# Shaping a minibinder against an Enterobacter acetyltransferase

The starting design was a 63-residue minibinder that lay along a strand of its target, a GNAT-family acetyltransferase from Enterobacter. Every structure and binding effect described here is a computed estimate, plausible but never measured.

Target sequence: MTLRIRQATGADSTLLSELGYRIYPAHFQHLWVSDAEMKDFLDGEYALSVLEQSLKENAVSWYVAETDRPVGFMKVTWEALLPETDKKGVLLNKLYLDPAETGKNYGQMMFNSITDMARSGGKDYFWLEVLEQNAGAYRFLPEAGHALR

Starting binder: MKIRIIKNKDGGRDRYIFVFIRDKDDSDRNSASEFLAAILRFLRERGLTEYPDPDFDIPLFLF

Co-folded model of the target and the binder:
């Protein structure tokens, strides 16, 4: 199947909510010590009302990655202030692929699509943030995952 | 292309900010792939990610 990346509109708010609530825990639930805290995070990022508002913001764009079905999504902030500087650049807020669709180079294609748009837009800075993993939380979460049947 | 890595503390966790800085002479033909590879290498070398798949699985914890 050929991957296509399209910009989301307000009509995609329900789709993005479904994708976020499904895909994010599939990657990261084992890194969270508290399921309740992860749910609060998910509500703050992927609740329908949050997405409806985010999709109206001019500085923010959402994208759906799809084949014959949606397989992932991205969020981009086009003029984001780099921390502790006076410089603005393209922030890649989110890039998430359905774990069932790995090994097909889709993540690289999704990443390239955003960096190509930033380059075509004449943007000098492209950035993203990554939180460290906690070693204690990491061990606890993988053991819980092995209990699945 | 230049790559800058900034380490911050935020909410009791270290946060790594990866910045791609475009050169005036940069044609950008493979810059995105090189940037992503550098991010993944940095994270793996330091045990900051468990994901071994370099073609997708950046654990981009929301910042």
């Amino acid at each position: 199947m050929t991957l296509r990346i399209r910009q989301a509109t307000g009509a995609d708010s329900t789709l993005l909510s479904e994708l976020g609530y499904r895909i994010y825990p599939a990657h990261f639930q084992h890194l969270w010590v508290s399921d309740a805290e992860m749910k609060d995070f998910l509500d703050g990022e992927y609740a329908l009302s949050v997405l409806e508002q985010s999709l109206k913001e001019n500085a923010v764009s959402w994208y759906v990655a799809e084949t014959d079905r949606p397989v992932g999504f991205m969020k981009v902030t086009w003029e984001a202030l780099l921390p502790e500087t006076d410089k603005k650049g393209v922030l890649l807020n989110k890039l998430y692929l359905d774990p069932a669709e790995t090994g097909k180079n889709y993540g690289q294609m999704m990443f390239n699509s955003i960096t190509d748009m930033a380059r075509s837009g004449g943007k000098d800075y492209f950035w993203l943030e990554v939180l460290e993993q906690n070693a204690g939380a990491y061990r606890f979460l993988p053991e819980a995952g092995h209990a699945l049947r | 292309m230049k790559i800058r890595i900034i380490k911050n503390k935020d909410g009791g966790r270290d946060r790594y900010i990866f910045v791609f800085i475009r050169d005036k002479d940069d044609s950008d033909r493979n810059s995105a792939s090189e940037f992503l590879a550098a991010i993944l290498r940095f994270l793996r070398e330091r045990g900051l990610t468990e994901y071994p798949d370099p073609d997708f699985d950046i654990p981009l914890f929301l910042f």

The binder's second strand paired with the target through backbone hydrogen bonds, joining binder Tyr16, Phe18 and Phe20 to target Val130, Leu128 and Phe126, respectively. Alongside it, the binder's helix laid Phe35, Leu36, Ile39 and Leu43 over those target residues and target Phe111. A long C-terminal tail reached target Tyr24 and Phe28.

## The binder's loops and first strand

Trial 1 combined p.Glu50Pro and p.Ile58Val, and came out behind the starting design in the prediction. Binder Glu50 had hydrogen-bonded to target His30, which a proline side chain cannot do, while Val58 only grazed target Leu95. The lost bond may have mattered, although binder Phe61 also parted from target Leu131.

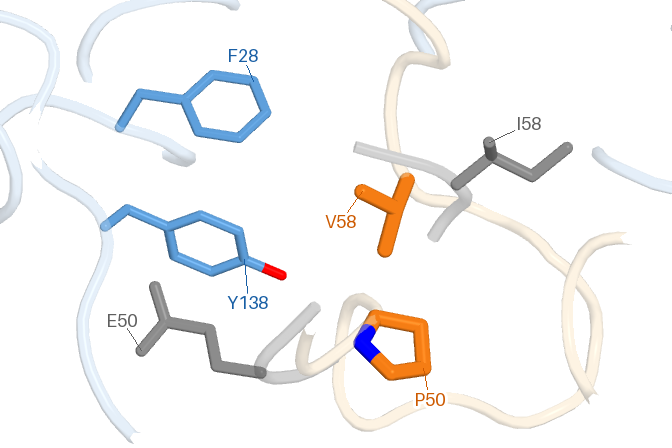
Substitutions p.Glu50Pro and p.Ile58Val with target Phe28 and Tyr138, the old binder overlaid on the new pose, showing old side chains in gray, new ones in orange and target residues in blue. These views use one predicted model apiece and draw its polar contacts as dashes; the discussion ignores those that don't recur across predictions.

Trial 2 introduced p.Asn8Arg, p.Ser27Thr and p.Phe56Met, which together came out ahead in the prediction. Where Asn8 had made no lasting contact, positively charged Arg8 formed a salt bridge with target Glu84. Thr27 lost a faint contact with target Arg119, and Met56 lost the packing on target Gly107. The new charge pair was a plausible but unisolated cause. All three substitutions entered the working design, the best so far and the basis for comparison.

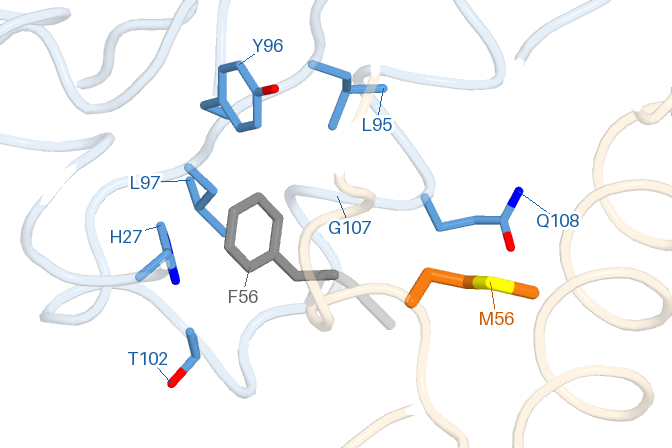
Substitution p.Phe56Met with target Leu95, Leu97 and Gly107.

## The paired strand

Trial 3 made the single substitution p.Phe18Gln and fell far behind the working design in the prediction. Phe18 had paired its backbone with target Leu128 and rested its ring on target Leu128 and Val130. With glutamine, the binder could not be placed reliably, suggesting that a polar amide suited this hydrophobic patch poorly.

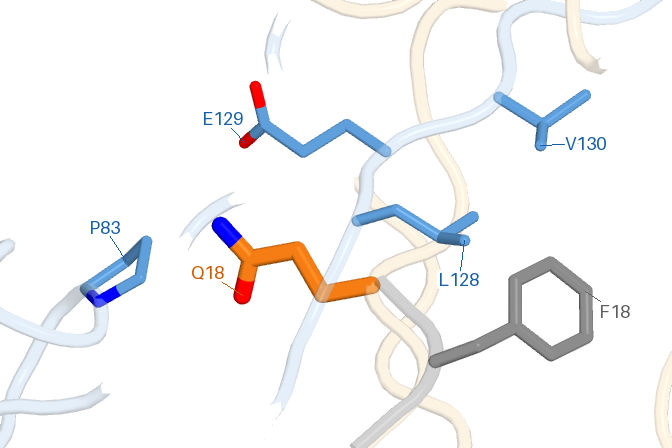
Substitution p.Phe18Gln, overlaid on the earlier pose, with target Leu128 and Val130.

In trial 4, p.Ile17Glu, p.Asp28Leu and p.Phe61Tyr came out far behind. Ile17 had touched target Pro83, Trp127 and Glu129, Asp28 had brushed target Arg119, and Phe61 had occupied a largely aromatic patch. The variant had no dependable pose. Repulsion between binder Glu17 and target Glu129 was one possible cause.

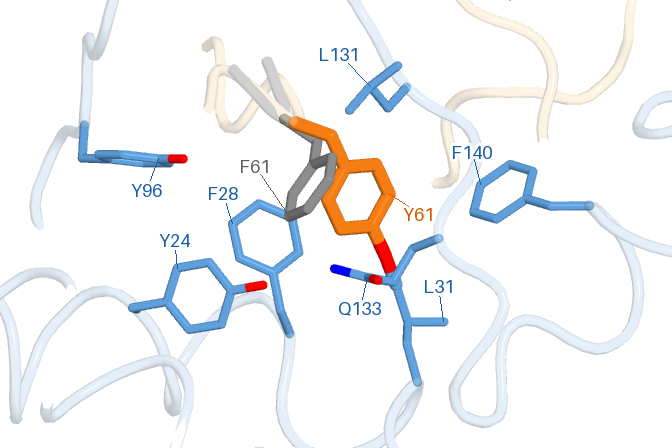
Substitution p.Phe61Tyr with target Tyr24, Phe28 and Leu131.

Trial 5 brought together p.Tyr16Met, p.Ile17Phe and p.Glu50Leu, and the prediction put it far behind. Its placement was too uncertain to reveal new contacts. Phenylalanine may have crowded the space Ile17 had filled beside target Trp127, and leucine could not have replaced Glu50's hydrogen bond to target His30.

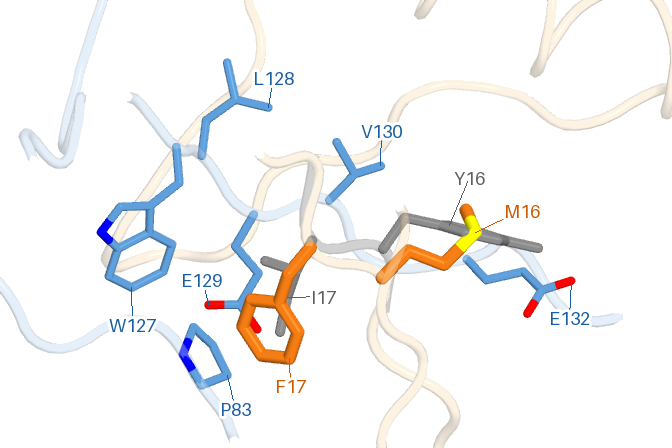
Substitutions p.Ile17Phe and p.Tyr16Met with target Trp127, Glu129 and Val130.

## The helix and its surroundings

Trial 6 paired p.Arg4Ala with p.Leu43Asn and came out behind. Binder position 4 made no stable target contact in either form. Leu43, however, had packed against target Val130, which polar Asn43 scarcely reached, so poorer hydrophobic packing was the likelier cause.

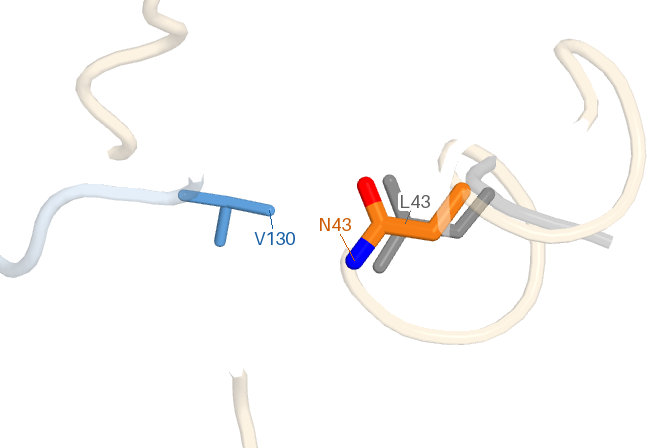
Substitution p.Leu43Asn with target Val130.

With p.Tyr16Val, p.Ile17Met and p.Ala32Asn, trial 7 finished behind in the prediction. Val16 and Met17 preserved their predecessors' contacts, and Asn32 added hydrogen bonds to target Thr115, Asp116 and Arg119. Yet the binder shifted, losing bonds to target Gln108 and Glu132 and rearranging its salt bridges. Local gains evidently need not improve a whole interface.

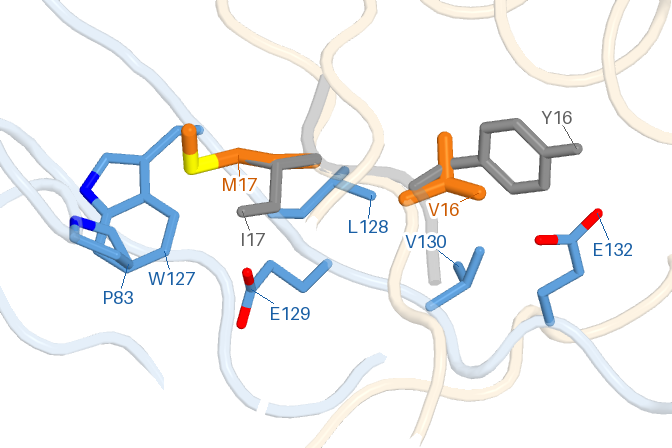
Substitutions p.Ile17Met and p.Tyr16Val with target Pro83, Trp127 and Glu132.

Trial 8, p.Leu43Ile with p.Met56Tyr, also came out behind. Ile43 still packed against target Val130, and Tyr56 gained only a glancing contact with target Tyr96. The pose moved, and hydrogen bonds to target Glu132 and Gln133 disappeared, which may explain the setback.

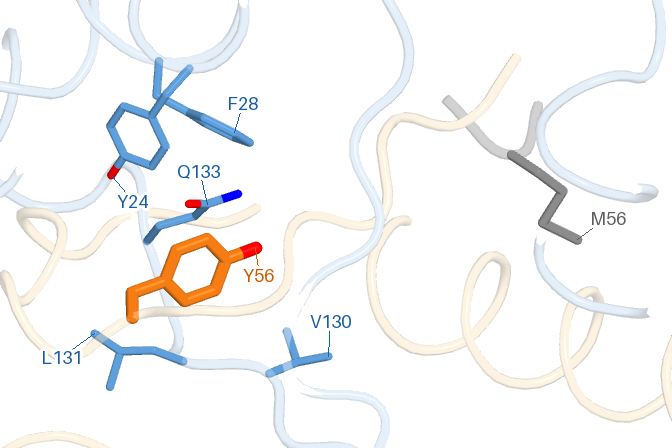
Substitution p.Met56Tyr, the old binder overlaid on the new pose, with target Tyr24, Phe28 and Leu131.

## Side chains of the tail and strand

Trial 9 tested p.Pro59Lys and p.Phe61Leu, and landed behind the working design. Lys59 lay against target Phe28, whereas Pro59 had met target His27. Phe61 had nestled among target Tyr24, Phe28, Leu131 and Tyr138, but the smaller Leu61 made only marginal contacts. This aromatic patch probably favored a ring.

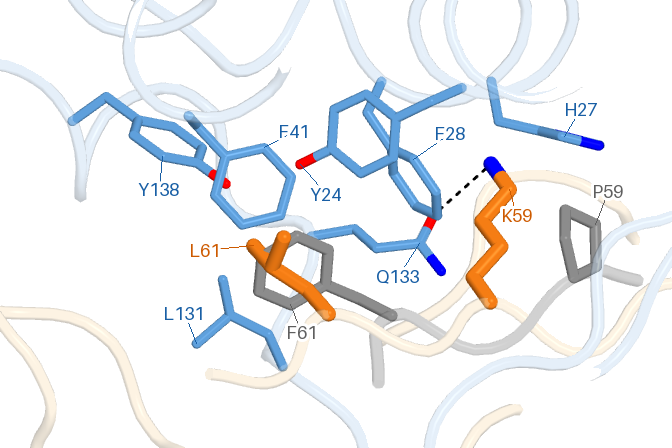
Substitutions p.Phe61Leu and p.Pro59Lys with target Tyr24, His27, Phe28 and Tyr138.

In trial 10, p.Tyr16Phe came out about level in the prediction and was not kept. The bond to target Val130 survived, as expected for a backbone interaction, and the tyrosine hydroxyl appeared dispensable.

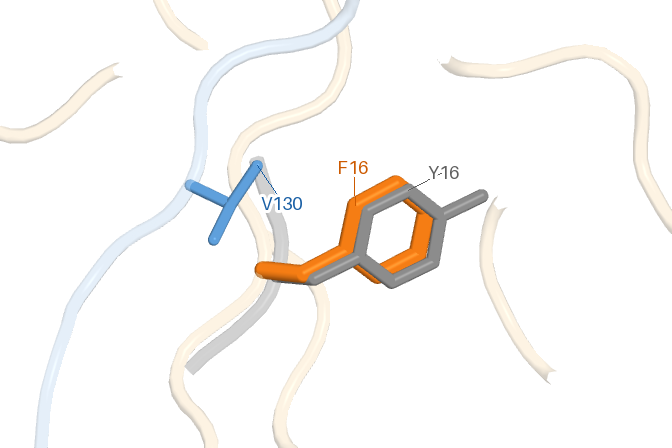
Substitution p.Tyr16Phe with target Val130.

Trial 11 combined p.Arg22Lys, p.Met56His and p.Leu62Tyr, and dropped far behind. Lys22 kept arginine's charge but lost its salt bridge to target Asp124 and its hydrogen bonds to the backbone of target Gly122 and Lys123. Tyr62 gave up Leu62's contacts along target Asn93 to Tyr96, while binder position 56 remained disengaged. Either set of losses could have been costly.

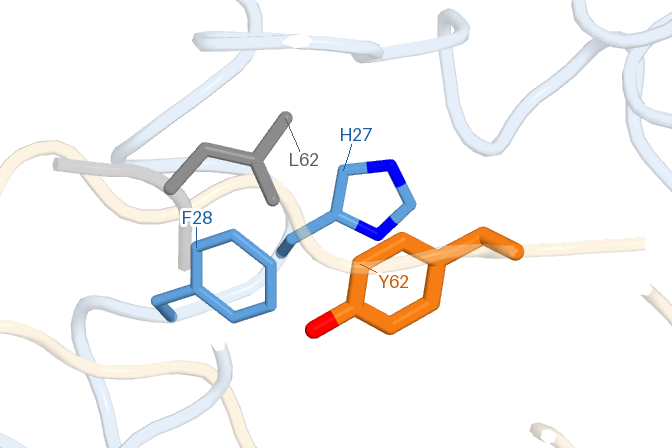
Substitution p.Leu62Tyr, the old binder overlaid on the new pose, with target His27 and Phe28.

Trial 12, p.Phe63Asn, ran roughly even with the working design and was not adopted. Packing against target Glu129 and Leu131 gave way to a hydrogen bond from the binder's backbone to target Lys94, apparently a fair exchange.

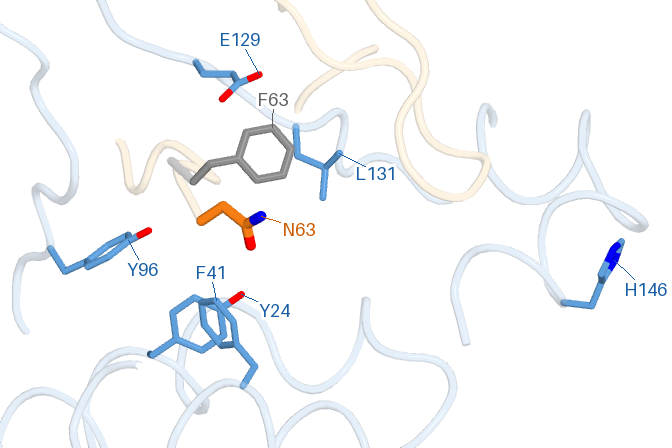
Substitution p.Phe63Asn with target Tyr96, Glu129 and Leu131.

## The middle of the paired strand

Trial 13 introduced p.Ile17Thr and p.Phe20Leu, and came out ahead in the prediction. Threonine, branched like isoleucine, retained the packing on target Pro83, Trp127 and Glu129 while adding a hydrogen bond to that glutamate. Leu20 preserved both backbone pairing and packing with target Phe126, and binder Arg8 switched its salt bridge from target Glu84 to Glu129. Better partners for this acidic residue may have helped, though neither substitution was tested alone. Both joined the working design.

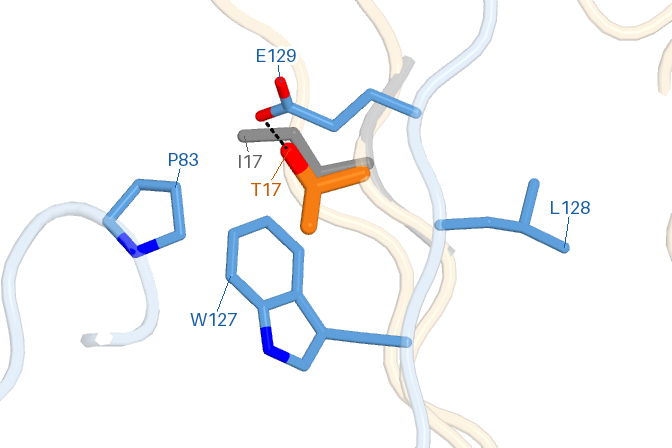
Substitution p.Ile17Thr with target Pro83, Trp127 and Glu129.

In trial 14, p.Phe18Met and p.Leu48Asn came out behind the updated working design. Met18 kept the contacts with target Leu128 and Val130, and binder position 48 stayed peripheral. Elsewhere, binder Leu43 left target Val130 and Glu50 lost its bond to target His30. Flexible methionine may have supported the surrounding packing less well than a ring.

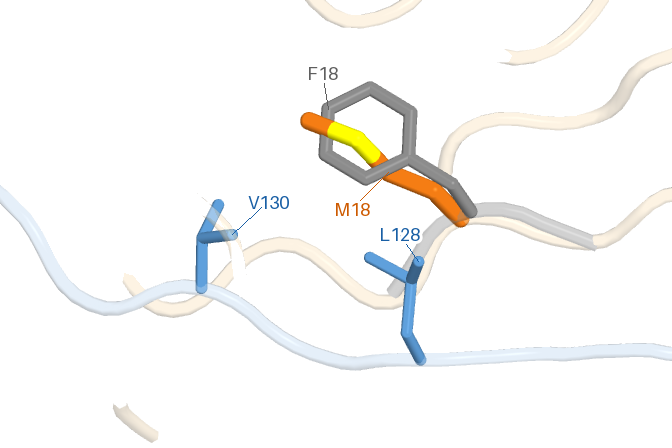
Substitution p.Phe18Met with target Leu128 and Val130.

Trial 15 applied p.Leu20Phe, p.Arg22Gln and p.Asp57Leu, and the prediction placed it behind. Phe20 and Gln22 maintained backbone pairing with target Phe126 and Asp124. Leu57 still touched target Gly107 but could not reproduce aspartate's hydrogen bond to its backbone. That loss could not be separated from the restored ring or the removed arginine.

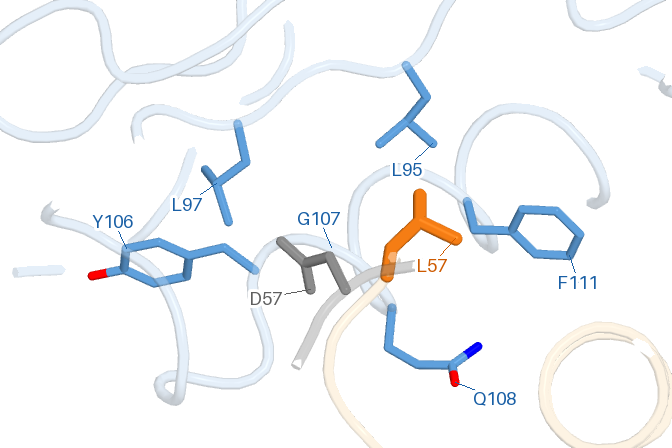
Substitution p.Asp57Leu with target Leu95, Leu97 and Gly107.

## The tail and helix flanking the strand

Trial 16, p.Pro59Val with p.Leu62Ala, came out about level, and neither substitution was retained. Val59 gained packing on target Phe28. Leu62 had only skimmed the target in this working design, and Ala62 settled against target Val130 and Leu131, suggesting that the tail had several comparable arrangements.

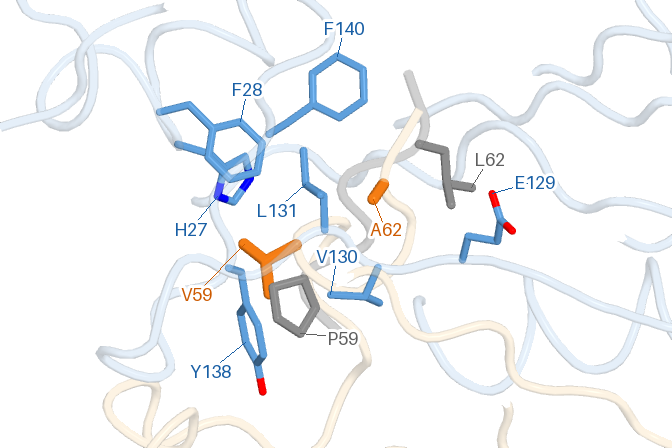
Substitutions p.Leu62Ala and p.Pro59Val with target Phe28, Val130 and Leu131.

In trial 17, p.Thr49Asn left the prediction essentially unchanged and was set aside. Thr49 had only brushed target Gln133, so Asn49, with no persistent contact, probably sacrificed little.

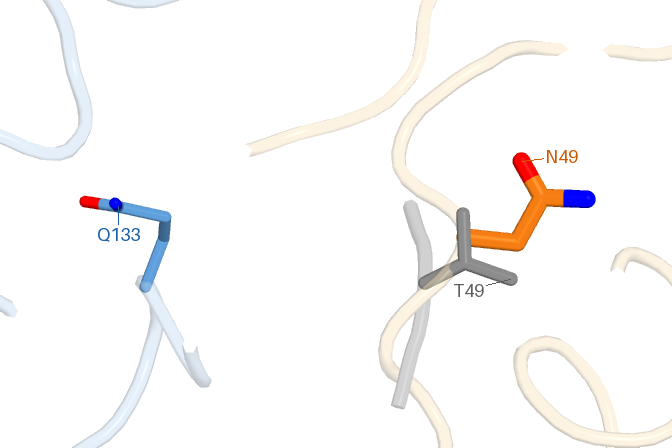
Substitution p.Thr49Asn with target Gln133.

Trial 18 made the substitution p.Ala32Gly, which came out ahead in the prediction and was kept. Ala32 had packed against target Phe111 and Thr115, which glycine touched only lightly. Binder Ser33 moved its hydrogen bond from target Gln108 to Asn112, and binder Arg29 met target Arg119 despite their like charges. Removing the methyl group may have let the helix settle differently, but the contacts did not clearly explain the gain.

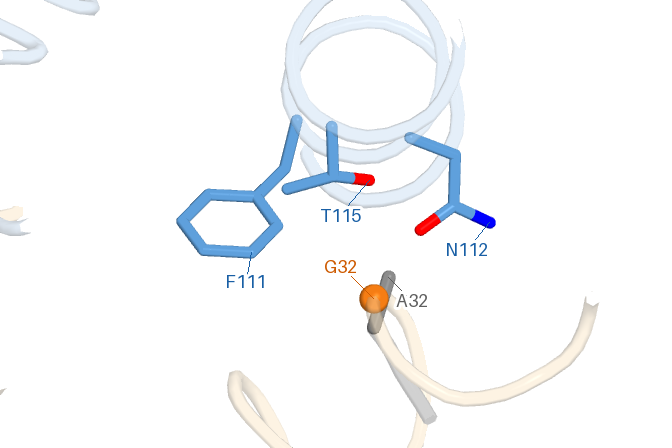
Substitution p.Ala32Gly with target Phe111, Asn112 and Thr115.

## The interface as a whole

The best design carried p.Asn8Arg, p.Ile17Thr, p.Phe20Leu, p.Ser27Thr, p.Ala32Gly and p.Phe56Met. It came out far ahead of the start in the prediction, with a confidently modelled interface.

Final binder: MKIRIIKRKDGGRDRYTFVLIRDKDDTDRNSGSEFLAAILRFLRERGLTEYPDPDMDIPLFLF

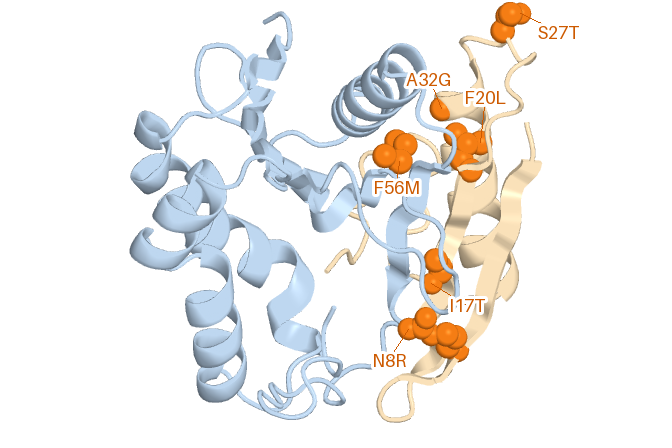
The final complex, with the target pale blue, the binder pale orange and side chains that differ from the start as orange spheres.

The predictions favored a binder strand paired along target Phe126 to Glu132, with hydrophobic cover from binder Phe18 and helix residues such as Leu43. Phe18 had the clearest support, since glutamine there was enough to cause a large setback. Glycine was preferred to alanine at binder position 32. Less certainly, because they changed in combination, the predictions favored a compact hydrogen-bonding threonine at binder position 17, leucine at 20 and arginine at 8.

Around that core, the favored binder had Arg22 beside target Asp124, hydrogen-bonding acidic residues at 50 and 57, and Phe61 in the target's aromatic patch. Binder positions 16, 49 and 63 each tolerated a single substitution. The predictions argued against polar residues at 18 or 43, acidic or bulky ones at 17, loss of the ring at 61 and tyrosine at 62, although most of these warnings came from combined substitutions.